Student: The target is an esterase from Anaerobiospirillum.

Target sequence: MWIAYVHGFLSGPNAVKAHALKAYIDEHESDLHFWALDFPDTPQEAIASLQEQLSAWKKEHPHEKICLVGSSMGGFFSTLLSAQFACKAALLNPCTHPQEYFEALCGPYVNPLTERHFTLTPEMLPFLESLDRATVIRPELLQVYLGGKDRTLDYRKSLLRYNNCDIRFYKDEDHAFTNNFAALIPHIIAFAREI

Starting minibinder: MDFDLDSDLSWEELLDRYEDLIKQFLEMTDEEYERFRRKALSDDPELAEAYRESFRRIVRAILRGLQQ

Computed backbone of the complex, before any changes:
């Protein structure tokens, strides 16, 4: 079985949560394969890269299972990918209706973790809207972790969007789950292993 | 409204003031933030401006999320 981390906006495969997952798996779950996915920052390039990498993975590992762990924007992508690839996903403060945040984010960036240069343009907004509209939720494949003190995203959008899913609400957790993420890992892995 | 980054603060002061906020929001190590900080303070004006412009956008995005 594989555990794959899908990072959020302005993050990368070497994010703190990716390292925490890898360290836990290496120490406690050595039969699991860990994969920190690396993908571009723009919406079109990101989803295309993720789909290509997971398609290639499935071709190389046709009888193996994978569980995604998606954070923020990676949680949005993981919802879509979970339905597309019929795989489980644990979602950490997923970015619900990302187009509603997008206009304020337009402009040039340097990703602080990967040092990649990219630009978010208004022309990407219709793509995000169509991607969100096309995203199918398969509630049996999802476990959703929400922080009640997430000040980056409105968790109420996710309560509504994922209302039929297994939602784990943490009233005092922030967007990053910084202190409690390590405590979540055993629950995420139990979900991934569940038949 | 987002905080105005056009204050009287130097770039050194701005990068120091928002260090903890950015590191927590983006899950950066001390070493990763120091690398970013050095490039924002680079003597290469094109490199420095690219990192400074990214810093402004990142801080505005975080602060917008903190305002109700």
């Amino acid at each position: 079985m594989w555990i794959a981390y899908v990072h959020g906006f302005l993050s990368g495969p070497n994010a703190v949560k990716a390292h925490a997952l890898k360290a836990y798996i290496d120490e406690h779950e050595s039969d699991l394969h860990f994969w920190a996915l690396d993908f571009p920052d723009t919406p079109q390039e990101a989803i295309a890269s993720l789909q290509e990498q997971l398609s290639a993975w499935k071709k190389e590992h046709p009888h193996e299972k994978i569980c995604l762990v998606g954070s923020s924007m990676g949680g949005f992508f993981s919802t879509l990918l979970s339905a597309q690839f019929a795989c489980k996903a644990a979602l950490l403060n997923p970015c619900t209706h990302p187009q509603e945040y997008f206009e304020a984010l337009c402009g040039p960036y340097v990703n602080p973790l990967t040092e990649r240069h990219f630009t978010l343009t208004p022309e990407m907004l219709p793509f995000l809207e169509s991607l969100d509209r096309a995203t199918v939720i398969r509630p049996e494949l999802l476990q959703v972790y929400l922080g009640g003190k997430d000040r980056t995203l409105d968790y109420r959008k996710s309560l509504l969007r994922y209302n039929n899913c297994d939602i784990r609400f943490y009233k005092d957790e922030d967007h990053a789950f910084t202190n409690n993420f390590a405590a979540l890992i055993p629950h995420i892995i139990a979900f991934a292993r569940e038949i | 409204m987002d905080f105005d980054l056009d204050s009287d603060l130097s770039w050194e002061e701005l990068l120091d003031r928002y260090e903890d906020l950015i590191k927590q929001f983006l899950e950066m190590t001390d070493e990763e933030y120091e690398r970013f900080r050095r490039k924002a303070l680079s003597d290469d004006p094109e490199l420095a401006e690219a990192y400074r412009e990214s810093f402004r956008r990142i801080v505005r995005a975080i602060l917008r999320g903190l305002q109700q």

All structures and binding outcomes here are computed, and none has been measured.

Sort R57K into one of three predicted bins: stronger binder, weaker binder, or no change.

Tutor: Weaker binder, by prediction. Arg57, in the binder's third helix, hydrogen-bonds to the backbone of target Cys106 and Pro108 and lies along Gly107 through Tyr109. The lysine cannot be placed reliably, so its contacts offer no explanation.

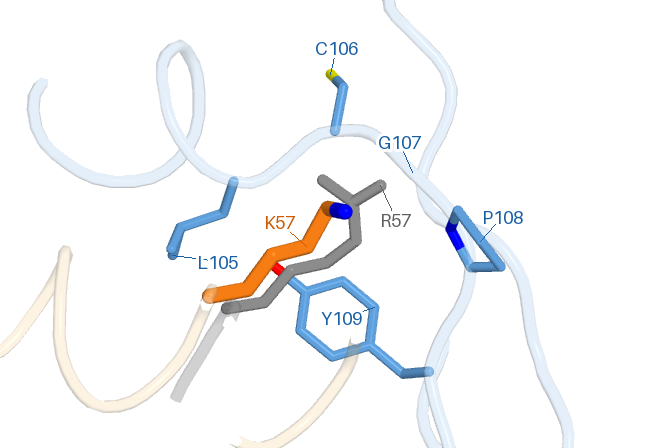
R57K beside target Cys106 through Tyr109, with the old side chain gray, the new one orange and target residues blue. Dashes in these pictures mark polar contacts in a single prediction; only those that persist from model to model count as bonds in the text.

Student: How does E32Q fare compared with the parent?

Tutor: It fares far better in the predictions and becomes the parent. In the binder's second helix, Glu32 only grazes target Asn14 and Leu113. Gln32 hydrogen-bonds to the Asn14 backbone and rests against Leu113. Shedding a negative charge beside backbone and a nonpolar side chain may be what helps.

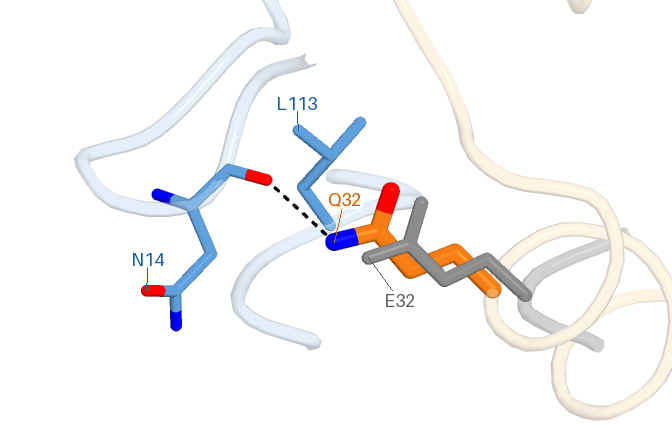
E32Q with target Asn14 and Leu113.

Student: In what direction, if any, would R35P/K39R move binding?

Tutor: Downward, as modelled. Both second-helix positions form salt bridges with target Glu115. Arg39 keeps its bridge, but Pro35 cannot, and binder Tyr51 also loses its hydrogen bond to Glu115. Proline may disturb the helix too, though neither replacement is tested alone.

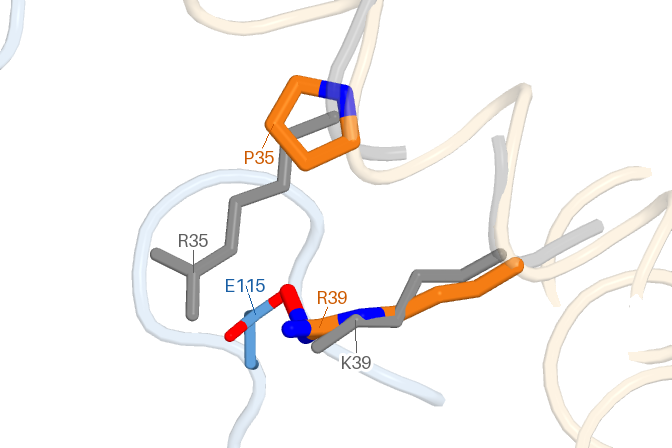
R35P/K39R beside target Glu115.

Student: Would L26F be considered affinity-maturing?

Tutor: No, predicted affinity stays flat. Like leucine, this first-helix phenylalanine contacts target Leu10 and Pro112, and it adds a backbone hydrogen bond to Ser11. Binder Gln24 and Phe25 gain contacts while Glu27 and Gln32 lose some, perhaps cancelling out.

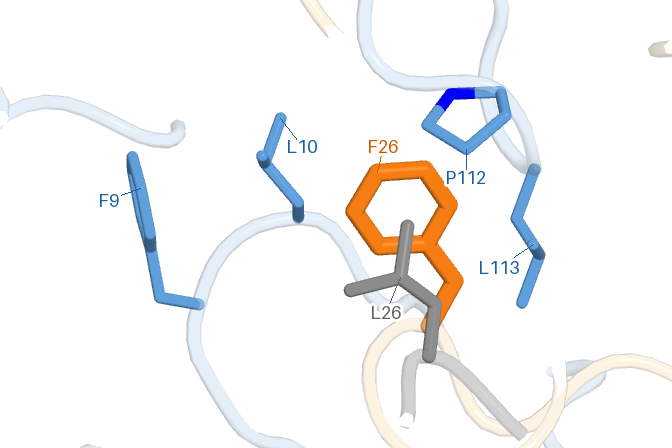
L26F among target Phe9, Leu10, Pro112 and Leu113.

Student: I only have budget for mutants that improve binding. Does A50V qualify?

Tutor: It doesn't; predicted binding goes down. Third-helix Ala50 scarcely reaches target Val110 and His117, whereas valine contacts both. Added contact doesn't explain the loss, though valine's branched side chain may suit the helix less well.

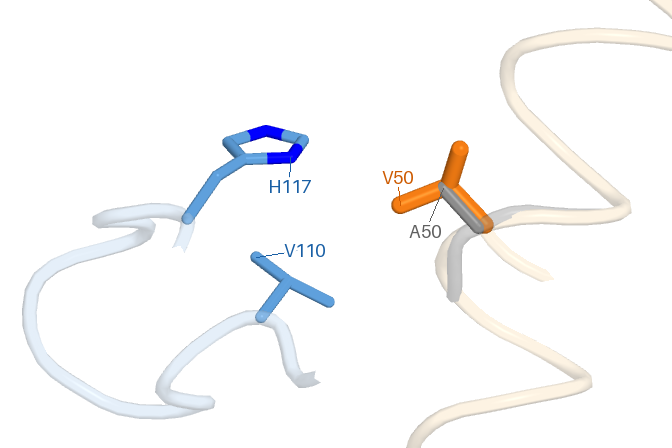
A50V with target Val110 and His117.

Student: Which bin does R57M belong in: stronger, weaker or unchanged?

Tutor: A far weaker predicted binder. Methionine still lies along target Gly107 through Tyr109, but cannot donate arginine's hydrogen bonds to the Cys106 and Pro108 backbone. Nonpolar contact alone seems insufficient here.

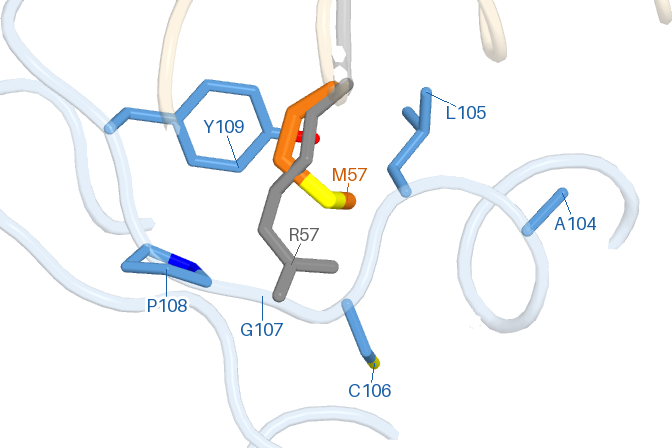
R57M alongside target Ala104 through Tyr109.

Student: How does L26V/E27D compare with the parent?

Tutor: It is predicted to fare better and becomes the parent, retaining E32Q. Val26 keeps contact with target Leu10 and Pro112, adding Leu113 and a backbone hydrogen bond to Ser11. In the adjoining binder loop, Asp27 preserves the salt bridge to target Lys17 and backbone bonds with Val16 and Lys17, but drops the bond to Tyr5. Binder Gln24 also loses its bond to target Asp174. The shorter pair may fit more snugly, but the credit cannot be divided.

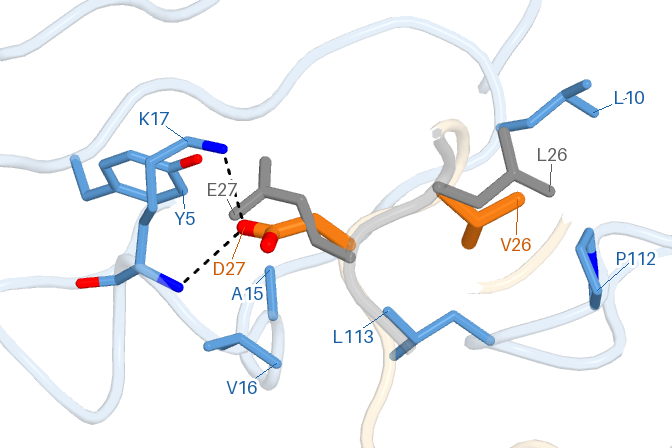
L26V/E27D with target Tyr5, Leu10, Val16, Lys17, Pro112 and Leu113.

Student: Which way, if any, would L66Y move binding?

Tutor: Predicted binding stays put, so the parent stands. Either third-helix side chain leans against target Arg151. Binder Gln24 regains its bond to target Asp174 without evident benefit.

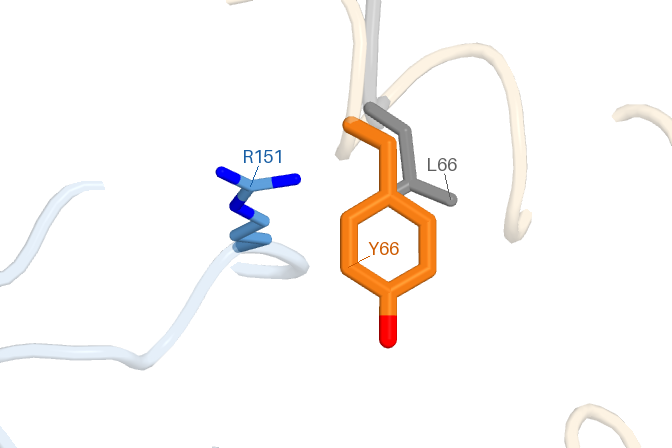
L66Y beside target Arg151.

Student: Would D27V/T29L mature affinity?

Tutor: No, it sharply erodes predicted affinity. Val27 keeps its hold on target Val16 but loses Ala15 and every interaction with Lys17, including the salt bridge. Leu29, in the same binder loop, makes fuller contact with Val16 than threonine does. Losing the acid is a plausible cause, though the replacements come together.

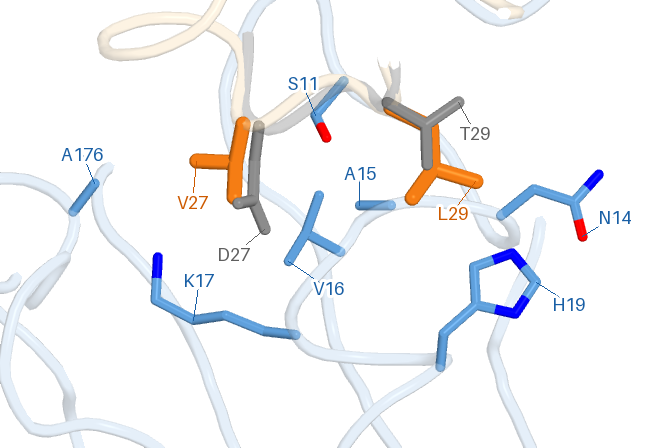
D27V/T29L near target Ala15, Val16 and Lys17.

Student: Does Q32S qualify for my improvements-only budget?

Tutor: It doesn't; computed binding is flat. Serine gives up the bond to target Asn14 and the contact with Leu113, merely brushing Pro112. This suggests that the earlier gain at binder position 32 owes more to removing glutamate than to glutamine's contacts.

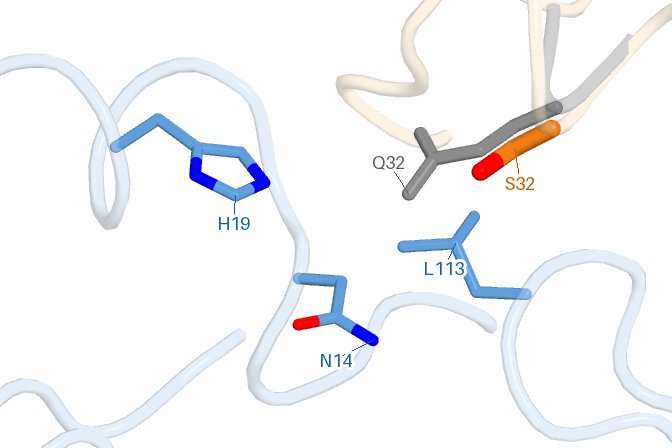
Q32S with target Asn14, His19 and Leu113.

Student: How would you sort F25N/L66Q: stronger, weaker or no change?

Tutor: No predicted change. In the first helix, Asn25 trades phenylalanine's packing against target Leu10 and Thr152 for a hydrogen bond to Thr152. Gln66 still meets target Arg151, while binder Val26 loses target Pro112. The new bond may offset the lost packing.

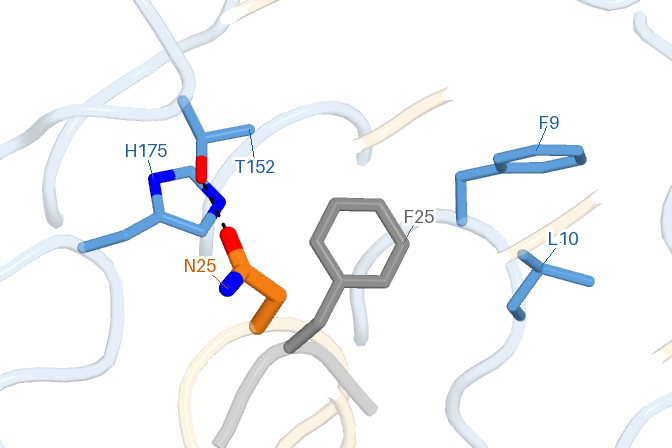
F25N among target Phe9, Leu10, Thr152 and His175.

Student: How does R57V fare?

Tutor: It fares worse, as modelled. Valine retains only the contact with target Tyr109. As with methionine, the bonds to the Cys106 and Pro108 backbone vanish, suggesting that arginine's reach and hydrogen-bonding tip both matter.

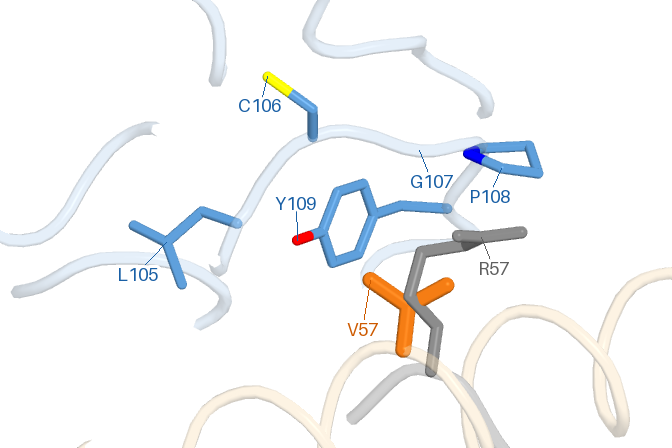
R57V beside target Leu105 through Tyr109.

Student: In what direction would V26M/D27E move binding?

Tutor: Steeply downward, by prediction. Met26 keeps target Leu10 and Pro112 but loses Leu113 and the Ser11 bond, and binder Gln32 loses Leu113 too. Glu27 keeps aspartate's interactions and regains target Tyr5. The longer pair may seat poorly, though neither replacement can be blamed alone.

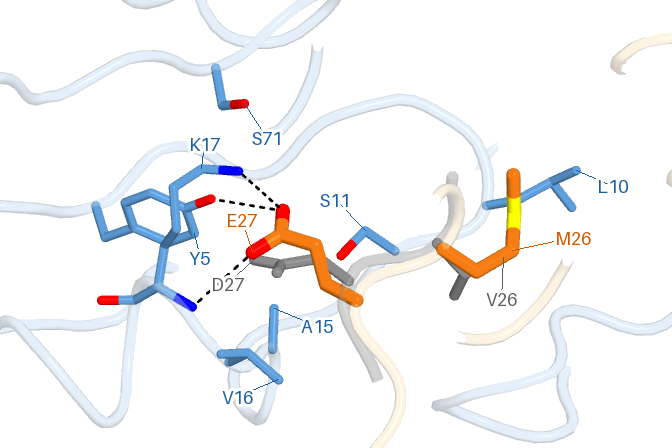
V26M/D27E with target Tyr5, Leu10, Ser11, Val16 and Lys17.

Student: Is Y51R an affinity-maturing replacement?

Tutor: No, expected affinity stays flat. This third-helix position still contacts target Val110, and its hydrogen bond to Glu115 becomes a salt bridge. Packing lost by binder Arg35, Ser54 and Ile58 may offset any gain.

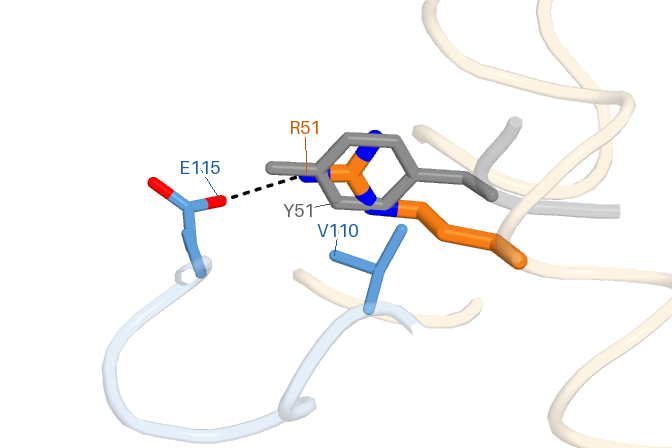
Y51R beside target Val110 and Glu115.

Student: Would F36W/A50N earn a place in my budget?

Tutor: It wouldn't; predicted binding goes down. Second-helix Trp36 meets target Pro112 as phenylalanine does. Asn50 rests against target His117, which alanine only skims, and binder Arg35 loses packing against target Glu115. Together with A50V, this hints that position 50 prefers alanine, though tryptophan could contribute.

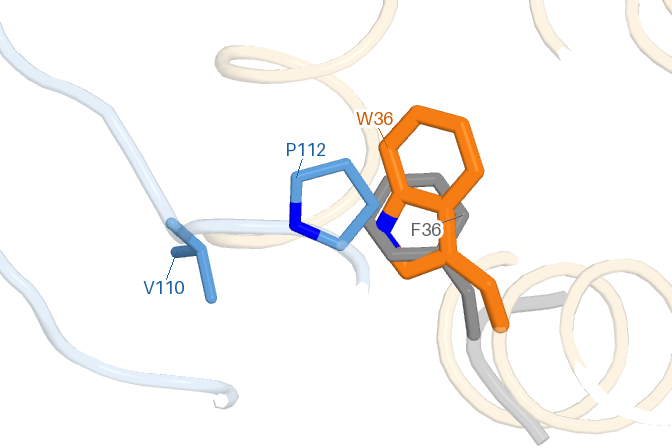
F36W near target Val110 and Pro112.

Student: Stronger binder, weaker binder or no change for Q24Y?

Tutor: No change is predicted. First-helix Gln24 hardly reaches target Asp174, Ala176 and Thr178. Tyrosine settles against them and hydrogen-bonds to the His175 backbone. The contacts don't explain why this brings no gain.

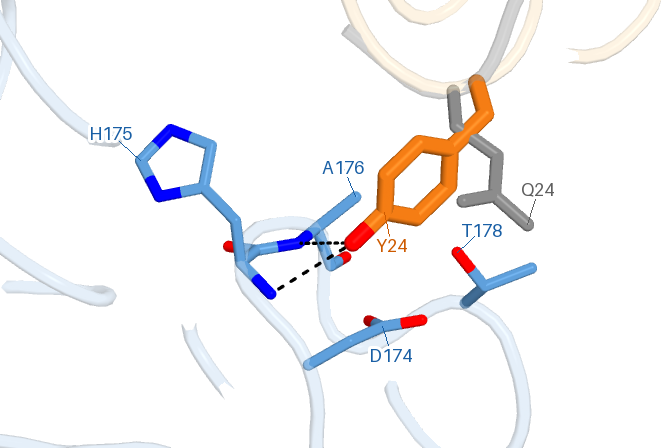
Q24Y with target Asp174, His175, Ala176 and Thr178.

Student: Which design is best overall?

Tutor: The L26V/E27D/E32Q mutant, predicted to bind far better than the start, with a confidently modelled interface.

Its sequence: MDFDLDSDLSWEELLDRYEDLIKQFVDMTDEQYERFRRKALSDDPELAEAYRESFRRIVRAILRGLQQ

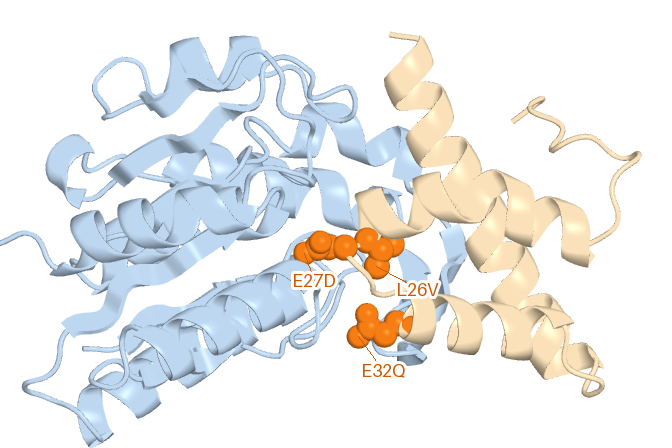
The final complex, with the target pale blue, the binder pale orange and the L26V/E27D/E32Q side chains as orange spheres.

Student: What does this target want from a binder?

Tutor: The predictions favor a compact pair at binder positions 26 and 27: valine against target Leu10, Pro112 and Leu113, and aspartate facing Lys17. At position 32, they prefer neutral glutamine or serine to glutamate. They favor keeping binder Arg57 to bond with the target backbone, basic side chains at 35 and 39 beside target Glu115, and alanine at 50.

Binder positions 24, 25, 51 and 66 tolerate the replacements tried without improving, so extra contacts alone promise little. The predictions argue against lysine, methionine or valine at 57 and valine at 50, and against the combinations R35P/K39R, F36W/A50N and especially D27V/T29L and V26M/D27E.